# Stepwise mutation of a minibinder against a Chloroflexota ester cyclase

The starting design was a 63-residue minibinder modelled against the edge of a β-sheet in an ester cyclase from a Chloroflexota bacterium.

Target sequence: MAETVQERNIRLVAEDYYGRVFDQRDLKRAQTLFHEDFINRTHPDWGEVRGPAAIIGVVEMLHDGLSGLKTDIHVIMARDNQVMLWATQTGIHDRDGHIMGKAPDGQRWASKQAHLIAFNDEGQVVEHDAIRNDLISVSRQGEAV

Starting design: MRRYRLIRERIDKGERIKEFEFDGYLVEVNLDGVILFDEDFEDEEEVLEYVEYIVEKMAEFLR

The two are predicted to dock like this:
């Protein structure tokens, strides 16, 4: 029985987007999964870079700070070419990199997140938006406090 | 509820996954992941009630 578009898109998000690109730092998969015009809308500054580089930068920031990065998807839903999910990302902030401007503290890091991911008809990611609890105080209207 | 239609149940890496059809959406719920995330849940029924609320809110957002 053939996989539906929604089943494909859920599989791509769970296995490739998070399982490979994020959790395993599979940057080669990012080059094929993300469209060259991909836009990340999560933060105003992040939309300045188009294509796979936008996500690669986030993946590298996370791995530069965290050991054991893992994304656990709690609920994922799809209709048409859109996927929305509720997830938690975790790791240990014991490497030298800063995460969202914060210095390492050697502690367990956890971020609750909701994501919207849009695909084109070819199964490439063209758009991403998210709400993250590790950005709540910074992301509103671009104002930092 | 009556707008949800269970499609499939499976175990993935020791965790219970339920797949639903809801209002044109394909929905996958990781029951054990939800329970671990929020320790206040007493049983599976309570988890599913909360998940139904979350799915409805996400569906509103997508409209």
């Amino acid at each position: 029985m053939a996989e539906t578009v929604q089943e494909r898109n859920i599989r791509l998000v769970a296995e490739d987007y998070y399982g490979r690109v994020f959790d395993q730092r599979d940057l080669k998969r990012a080059q094929t999964l993300f469209h060259e015009d991909f836009i990340n809308r999560t933060h105003p500054d992040w939309g300045e870079v188009r294509g796979p580089a936008a996500i690669i930068g986030v993946v590298e920031m996370l791995h530069d700070g965290l050991s054991g990065l893992k994304t656990d998807i709690h609920v994922i839903m799809a209709r048409d070419n859109q996927v929305m999910l509720w997830a938690t990302q975790t790791g240990i902030h014991d490497r030298d990199g800063h995460i969202m401007g914060k210095a390492p503290d050697g502690q367990r890091w956890a971020s609750k997140q909701a994501h919207l991911i849009a695909f084109n008809d070819e199964g490439q990611v063209v758009e991403h938006d998210a709400i993250r609890n590790d950005l709540i105080s910074v992301s509103r209207q671009g104002e930092a406090v | 509820m009556r707008r949800y239609r269970l499609i499939r149940e499976r175990i993935d890496k020791g965790e219970r996954i339920k797949e639903f059809e809801f209002d044109g959406y394909l929905v996958e719920v990781n029951l054990d992941g939800v329970i671990l995330f929020d320790e206040d849940f007493e049983d599976e029924e309570e988890v599913l009630e909360y998940v139904e609320y979350i799915v409805e809110k996400m569906a509103e957002f997508l409209r």

The binder's third strand paired with the target's edge strand, with Leu26, Glu28 and Asn30 forming backbone hydrogen bonds to the target's Ala78, Ile76 and His74, respectively. Leu26 also rested against Gln6, Glu7 and Ile10 on a target helix. The binder's two helices covered the sheet face: the first lay near the target's His74 and Trp86, and the second crossed Val75, Met77 and Trp86 to reach Met84 and Leu116.

All structures and binding outcomes here were computed, and none was measured. Each step mutated the current lead, meaning the best design up to that point, and was compared with it.

## 1. Positions 38 and 62

With aspartate 38 changed to isoleucine and leucine 62 to phenylalanine, the variant was predicted to be a greatly improved binder, and it became the current lead. Leu62 had touched the target's Met84 and Leu116. The phenyl ring kept both and extended to Ala114, His115, Asp129 and Ala130, suggesting that it filled this patch more completely. Position 38 made no steady contact before or after, although its contribution could not be separated out.

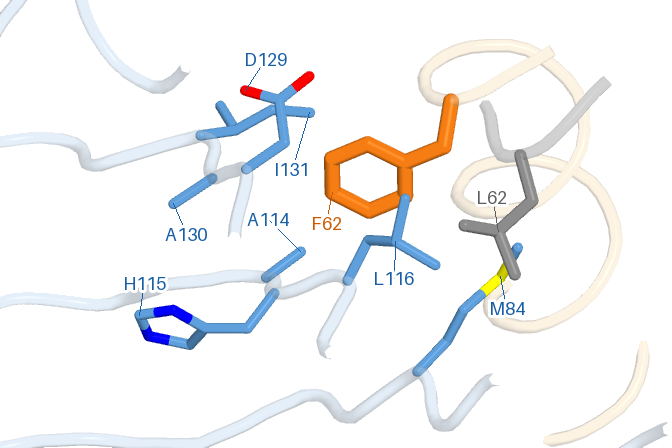
Leucine 62 (gray, superposed on the new pose) to phenylalanine (orange), with target residues in blue, including Met84, Ala114, Leu116 and Asp129. The close-ups each come from a single predicted structure, whose polar contacts are dashed; the text follows the consensus of the predictions, so the two can differ.

## 2. Positions 24, 37 and 61

Mutating glycine 24 to asparagine, phenylalanine 37 to glutamate and phenylalanine 61 to tryptophan strengthened the predicted hold on the target, and all three were carried forward. Phe37 had lain against the target's Asp72 and His74. Glutamate packed on His74 and Trp86, hydrogen-bonded to Thr88 and formed a salt bridge with Lys112, a plausible source of the gain. The binder's Trp61 kept the contact with Ile131, while position 24 remained peripheral.

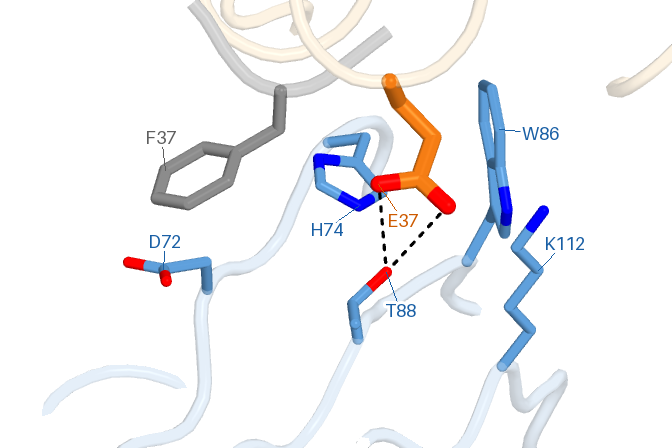
Phenylalanine 37 to glutamate, beside the target's Asp72, His74, Trp86, Thr88 and Lys112.

## 3. Positions 26 and 62

The variant combining leucine 26 to asparagine with phenylalanine 62 to leucine fell far short of the current lead in predicted binding. Asn26 preserved the backbone bond to the target's Ala78 but lost Glu7 and Ile10. Leu62 withdrew from Ala114, His115 and the stretch from Asp129 to Ile131, touching only Gln82, Met84 and Leu116. Reduced packing at either site could have contributed.

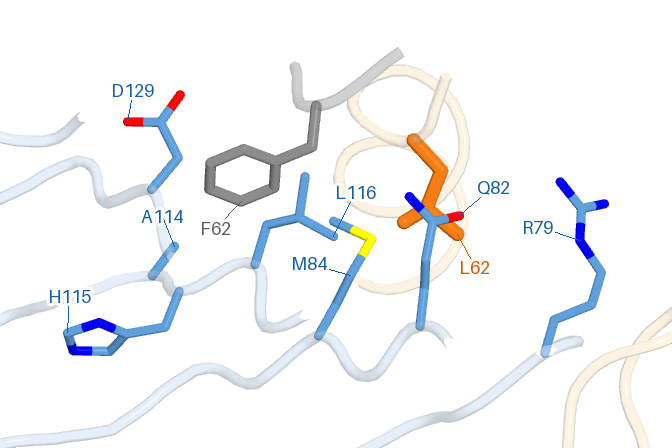
Phenylalanine 62 to leucine, among the target's Gln82, Met84, Ala114, His115, Leu116 and Asp129.

## 4. Positions 24 and 38

The computed effect of asparagine 24 to leucine and isoleucine 38 to threonine was strongly unfavorable. No reliable pose emerged, so the new contacts were unknown. In the current lead, Asn24 only grazed the target's Ala78 and Arg79, whereas Ile38 had come to rest on Trp86. A smaller, more polar threonine may have covered that indole poorly, but the loop mutation could also have been responsible.

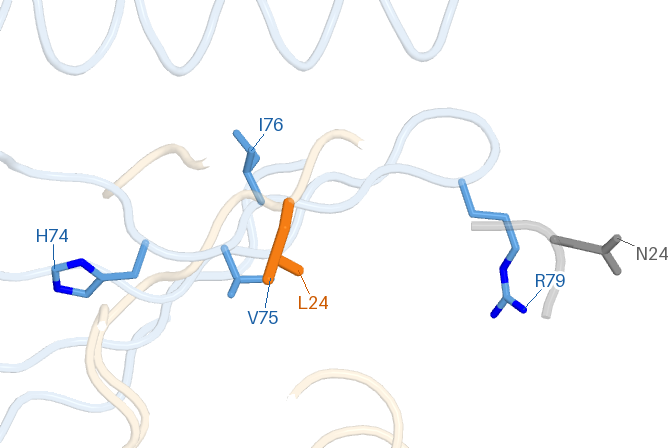
Asparagine 24 to leucine, superposed on the earlier pose, with the target's His74, Val75, Ile76 and Arg79.

## 5. Positions 55 and 58

Changing valine 55 to tyrosine and methionine 58 to glutamate gave a variant expected to bind far less tightly, and its position on the target was uncertain. Val55 had touched the target's Met77, and Met58 had nestled among Met77, Met84, Leu85 and Trp86. Burying a carboxylate on this nonpolar surface would be costly, and the bulky tyrosine may have added crowding.

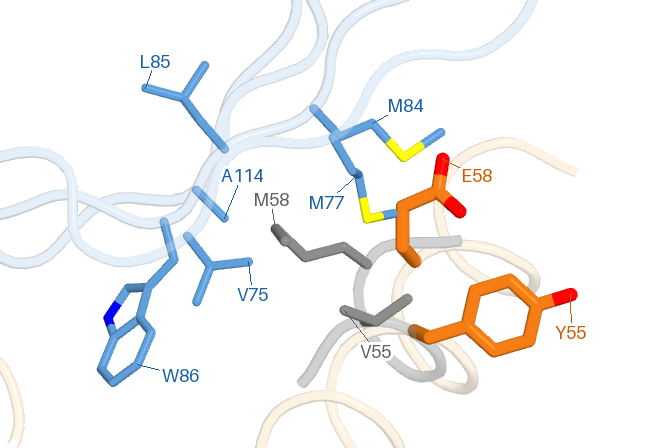
Valine 55 to tyrosine and methionine 58 to glutamate, overlaid on the earlier pose near the target's Met77, Met84, Leu85 and Trp86.

## 6. Positions 25 and 62

Tyrosine 25 to phenylalanine, together with phenylalanine 62 to leucine, produced a compromised binder in the model. Phe25 retained its packing and added the target's Met84, but lost the hydrogen bond to Arg79. Leu62 again covered less of the sheet. The binder's Trp61 picked up His115, Leu116 and Asp129, and this partial compensation may explain why the decline was milder than in step 3.

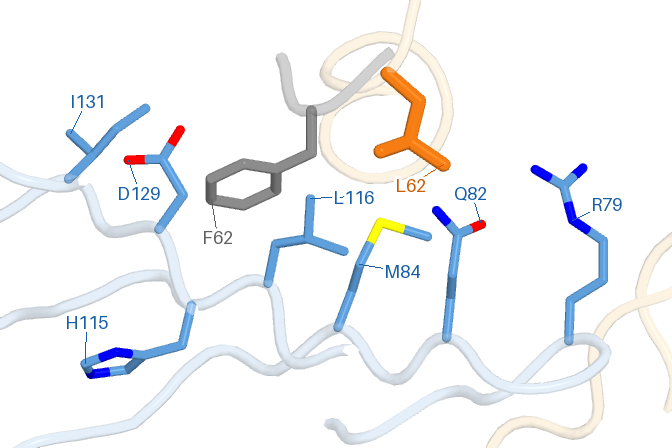
Phenylalanine 62 to leucine, with the target's Arg79, Met84, His115, Leu116, Asp129 and Ile131.

## 7. Positions 8 and 23

After mutation of arginine 8 to lysine and aspartate 23 to glutamate, the predicted hold was essentially unchanged, and the current lead was retained. Arg8 had formed a salt bridge with the target's Glu7, and Asp23 had brushed Arg79. Neither replacement made a steady contact, so these peripheral interactions appeared dispensable.

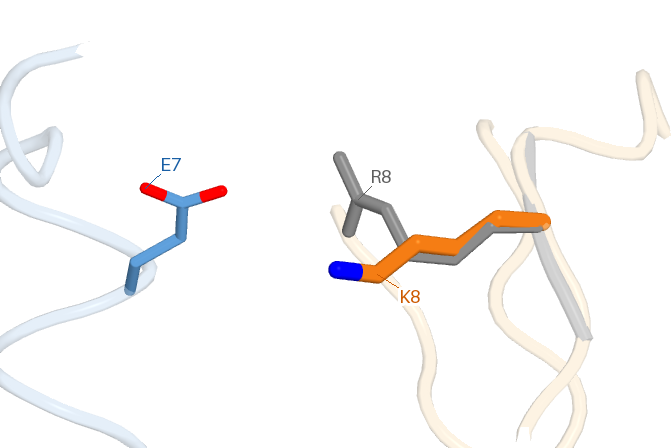
Arginine 8 to lysine, shown with the target's Glu7.

## 8. Positions 29 and 38

The variant carrying valine 29 to isoleucine and isoleucine 38 to phenylalanine was computed to underperform the current lead by a wide margin. The contacts did not explain this: position 29 still only skimmed the target's His74 and Val75, and position 38 still lay on Trp86. The extra bulk may have been hard to accommodate.

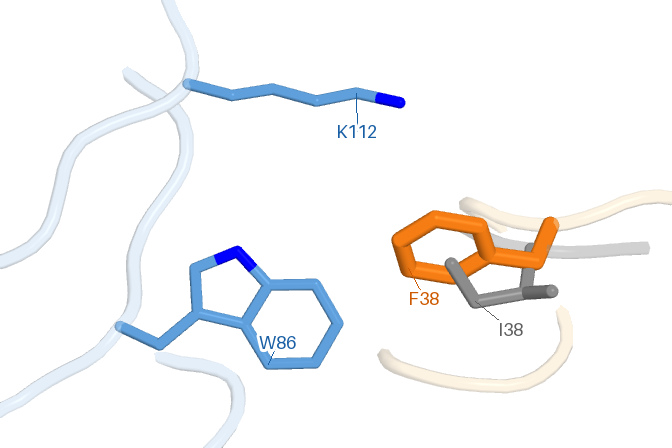
Isoleucine 38 to phenylalanine, beside the target's Trp86 and Lys112.

## 9. Positions 26 and 62

Leucine 26 to glutamate, paired with phenylalanine 62 to leucine, was predicted to be highly unfavorable for binding. Glu26 kept its backbone bond but lost the target's Ile10 and placed a negative charge near Glu7, whose salt bridge with the binder's Arg8 disappeared. Charge repulsion probably compounded the reduced reach of Leu62.

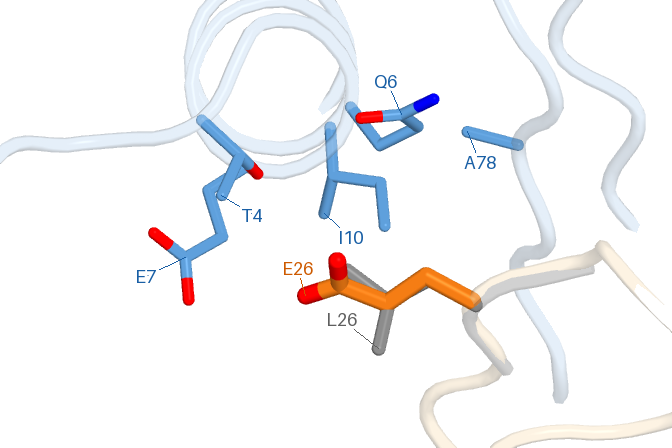
Leucine 26 to glutamate, near the target's Gln6, Glu7, Ile10 and Ala78.

## 10. Positions 18, 22 and 62

With lysine 18 changed to phenylalanine, phenylalanine 22 to leucine and phenylalanine 62 to leucine, the binder was expected to bind much less tightly. Leu62 reached only the target's Met84 and Leu116. Positions 18 and 22 had no steady target contact in either form, but may have affected the binder's own fold. Consistent with some rearrangement, the binder's Tyr25 lost Ala78 and its Val34 lost Trp86.

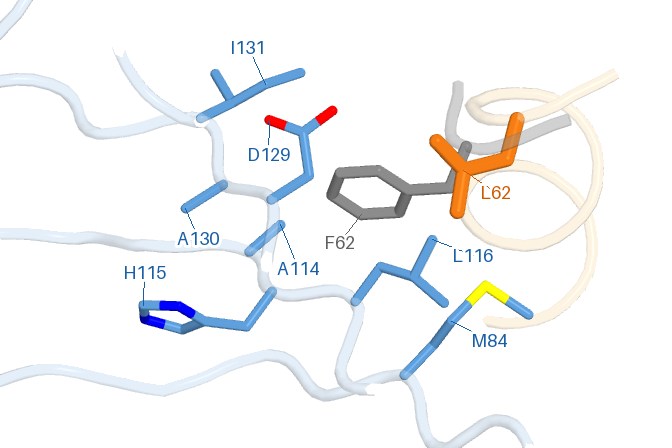
Phenylalanine 62 to leucine, against the target's Met84, Ala114 to Leu116, and Asp129 to Ile131.

## 11. Positions 28 and 58

Mutating glutamate 28 to proline and methionine 58 to serine left the binder severely compromised in the prediction, with no dependable placement on the target. Proline lacks an amide hydrogen and would be expected to disrupt the backbone pairing that Glu28 made with the target's Ile76. Serine was probably too small and polar to replace methionine between Met77, Met84 and Trp86. Either defect might have sufficed.

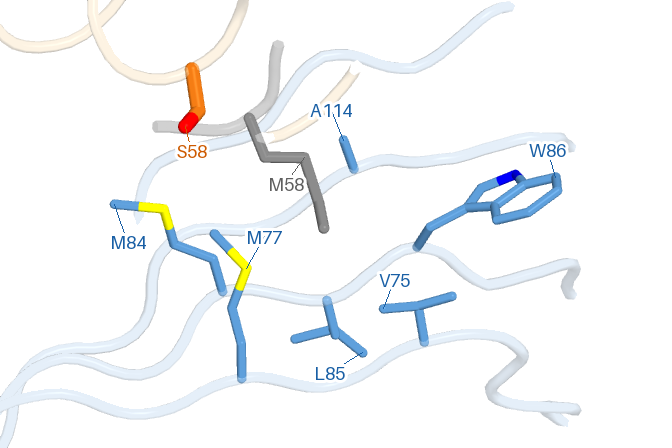
Methionine 58 to serine, superposed on the earlier pose among the target's Met77, Met84, Leu85 and Trp86.

## 12. Positions 37 and 50

In the variant with glutamate 37 changed to aspartate and tyrosine 50 to proline, the modelled hold was far weaker and the pose unresolved. Aspartate preserved the charge but may have been too short to engage the target's Thr88 and Lys112. Proline removed a ring that had rested on Trp86 and probably distorted the binder's second helix, so the loss could not be assigned to aspartate.

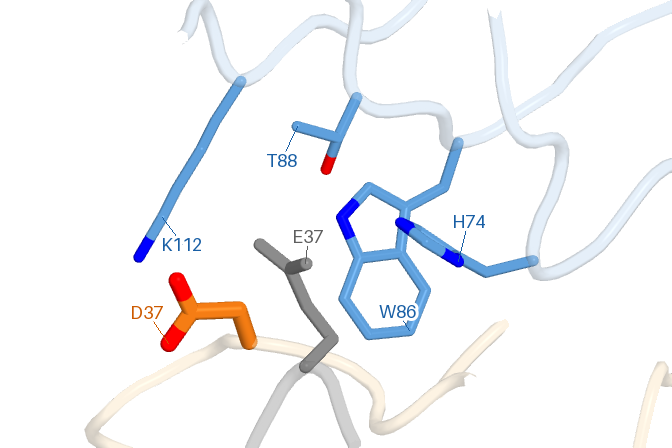
Glutamate 37 to aspartate, overlaid on the earlier pose with the target's His74, Trp86, Thr88 and Lys112.

## 13. Positions 26 and 55

Leucine 26 to lysine with valine 55 to isoleucine roughly matched the current lead in predicted binding and was not adopted. Lys26 kept the backbone bond and the packing on the target's Ile10, and took over the Glu7 salt bridge from the binder's Arg8. Ile55 touched Met77 as valine had. Lysine's long aliphatic stem apparently substituted for leucine, although Phe62 was also intact here, unlike in the asparagine and glutamate variants.

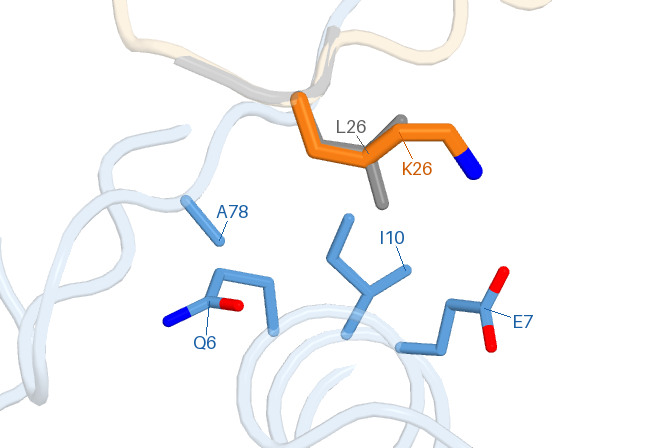
Leucine 26 to lysine, beside the target's Gln6, Glu7, Ile10 and Ala78.

## 14. Positions 37 and 54

The predicted effect of glutamate 37 to serine and isoleucine 54 to methionine was strongly adverse. Ser37 hydrogen-bonded to the target's His74 but gave up the interactions with Trp86, Thr88 and Lys112. Since Met54 packed on Trp86 as isoleucine had, the loss of the glutamate's reach and charge was the likelier cause.

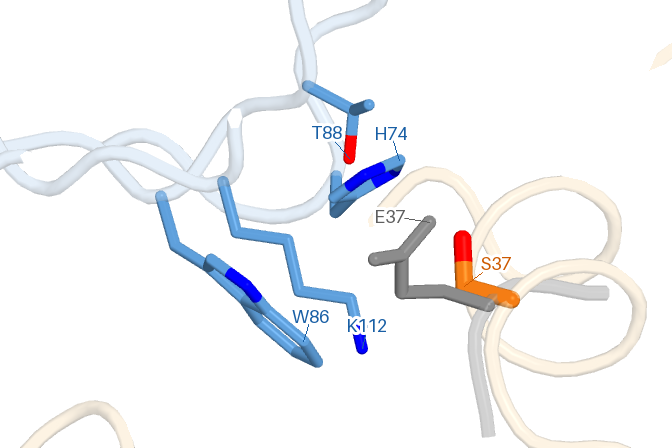
Glutamate 37 to serine, with the target's His74, Trp86, Thr88 and Lys112.

## 15. Positions 25, 27 and 62

The combination of tyrosine 25 to histidine, valine 27 to isoleucine and phenylalanine 62 to tryptophan was computed to bind far less tightly. His25 still touched the target's Arg79 but lost the hydrogen bond and the packing on Met77 and Ala78, while Ile27 stayed on Met77. Trp62 shifted toward Met77, Arg79, Gln82 and Val83, leaving Ala114, His115 and Asp129 to Ile131. The larger ring apparently did not fit the phenylalanine's site.

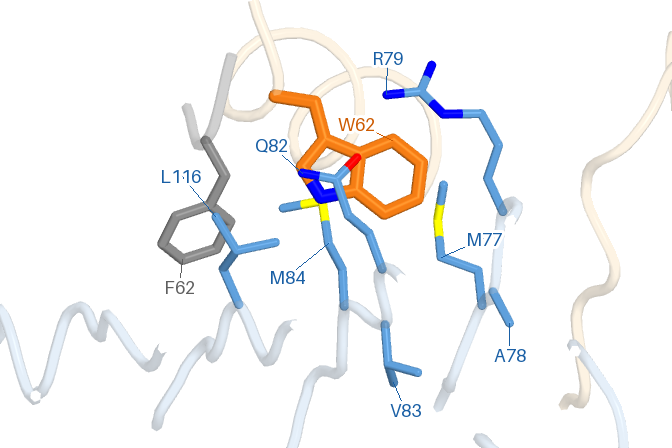
Phenylalanine 62 to tryptophan, among the target's Met77, Arg79, Gln82, Val83, Met84 and Leu116.

## 16. Positions 37 and 50

With glutamate 37 changed to arginine and tyrosine 50 to glutamate, the variant behaved as a much poorer binder in the calculation and could not be placed reliably. Arginine would bring a positive charge toward the target's Lys112, where a salt bridge had been. Glutamate at position 50 would replace aromatic packing on Trp86 with a charged group, another plausible penalty.

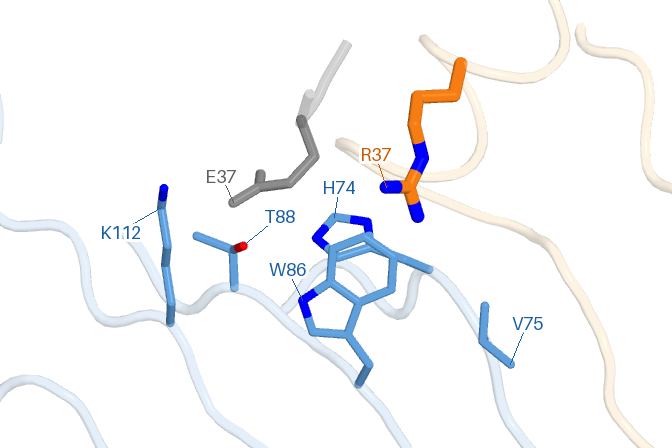
Glutamate 37 to arginine, superposed on the earlier pose near the target's His74, Trp86, Thr88 and Lys112.

## 17. Positions 24 and 61

Mutating asparagine 24 to glutamine and tryptophan 61 to glutamine weakened the predicted hold. Gln24 packed against the target's Arg79, but Gln61 lost Ile131, and the neighboring Phe62 slipped away from Ala114 and His115. A ring at position 61 may therefore have both covered Ile131 and helped to seat Phe62.

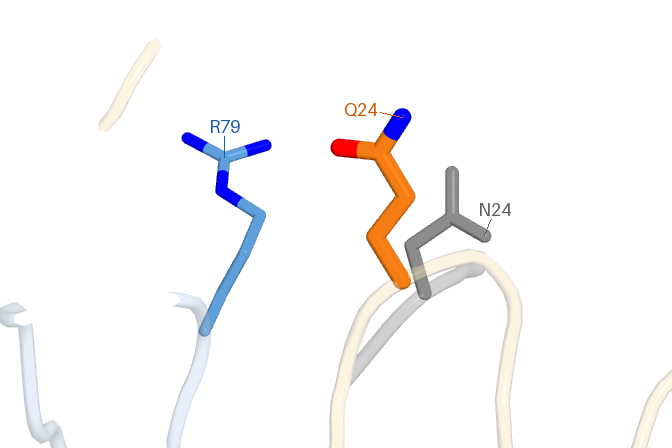
Asparagine 24 to glutamine, shown with the target's Arg79.

## 18. Positions 59 and 61

The variant with alanine 59 changed to glutamine and tryptophan 61 to tyrosine was predicted to outperform the current lead and replaced it. Gln59 packed on the target's Met77, which alanine had scarcely reached, although the binder's Met58 lost that contact. Tyr61 kept a ring on Ile131. The binder's Asp23 gained a salt bridge and a backbone hydrogen bond with Arg79, and its Tyr25 reached Met84. The gain could not be credited to either mutation alone.

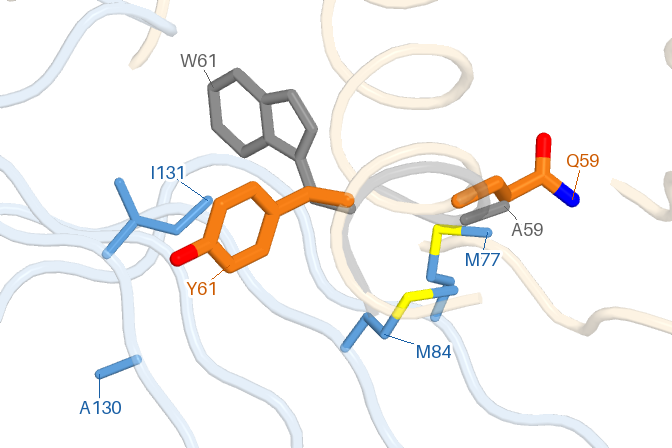
Alanine 59 to glutamine and tryptophan 61 to tyrosine, with the target's Met77, Met84, Ala130 and Ile131.

## The resulting design

The best design overall came from step 18. It differed from the start by Asn24, Glu37, Ile38, Gln59, Tyr61 and Phe62, and was predicted to bind far better, with a confidently modelled interface.

Final sequence: MRRYRLIRERIDKGERIKEFEFDNYLVEVNLDGVILEIEDFEDEEEVLEYVEYIVEKMQEYFR

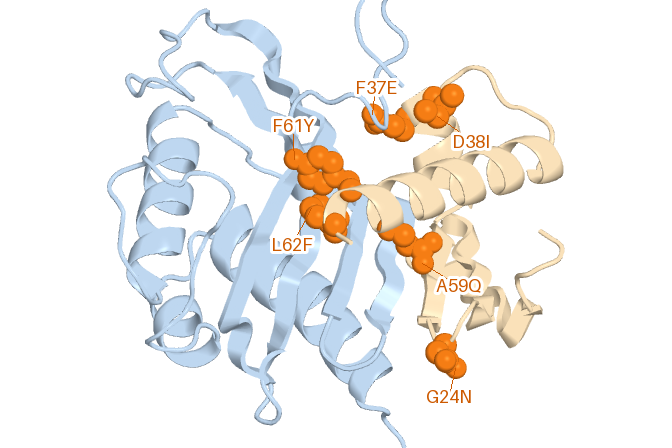
The final complex, with the target in pale blue, the binder in pale orange and side chains that differ from the start as orange spheres.

## What the target wants from a binder

Because mutations were always made in combination, these preferences were inferred from patterns across steps. The predictions favored a strand paired with the target's edge through binder positions 26, 28 and 30. Position 26 suited leucine or lysine, both able to cover the target's Ile10, and position 25 suited tyrosine, which packed on Met77 and hydrogen-bonded to Arg79.

On the sheet face, the predictions favored nonpolar cover for the target's Met77, Met84 and Trp86, supplied by the binder's Ile38, Tyr50, Ile54, Met58 and a valine or isoleucine at 55, with Gln59 also resting on Met77. Phenylalanine was preferred at 62, spanning the patch around the target's Ala114 and Leu116, next to an aromatic residue at 61 over Ile131. The main polar preference was glutamate at 37, within reach of the target's Thr88 and Lys112.

The predictions disfavored variants with proline in the pairing strand or second helix, small polar or charged residues at 58, an acid at 26 facing the target's Glu7, or a shorter or positive side chain at 37. They likewise disfavored those with leucine or tryptophan at 62, or threonine or phenylalanine at 38, suggesting that size and shape mattered as well as hydrophobicity.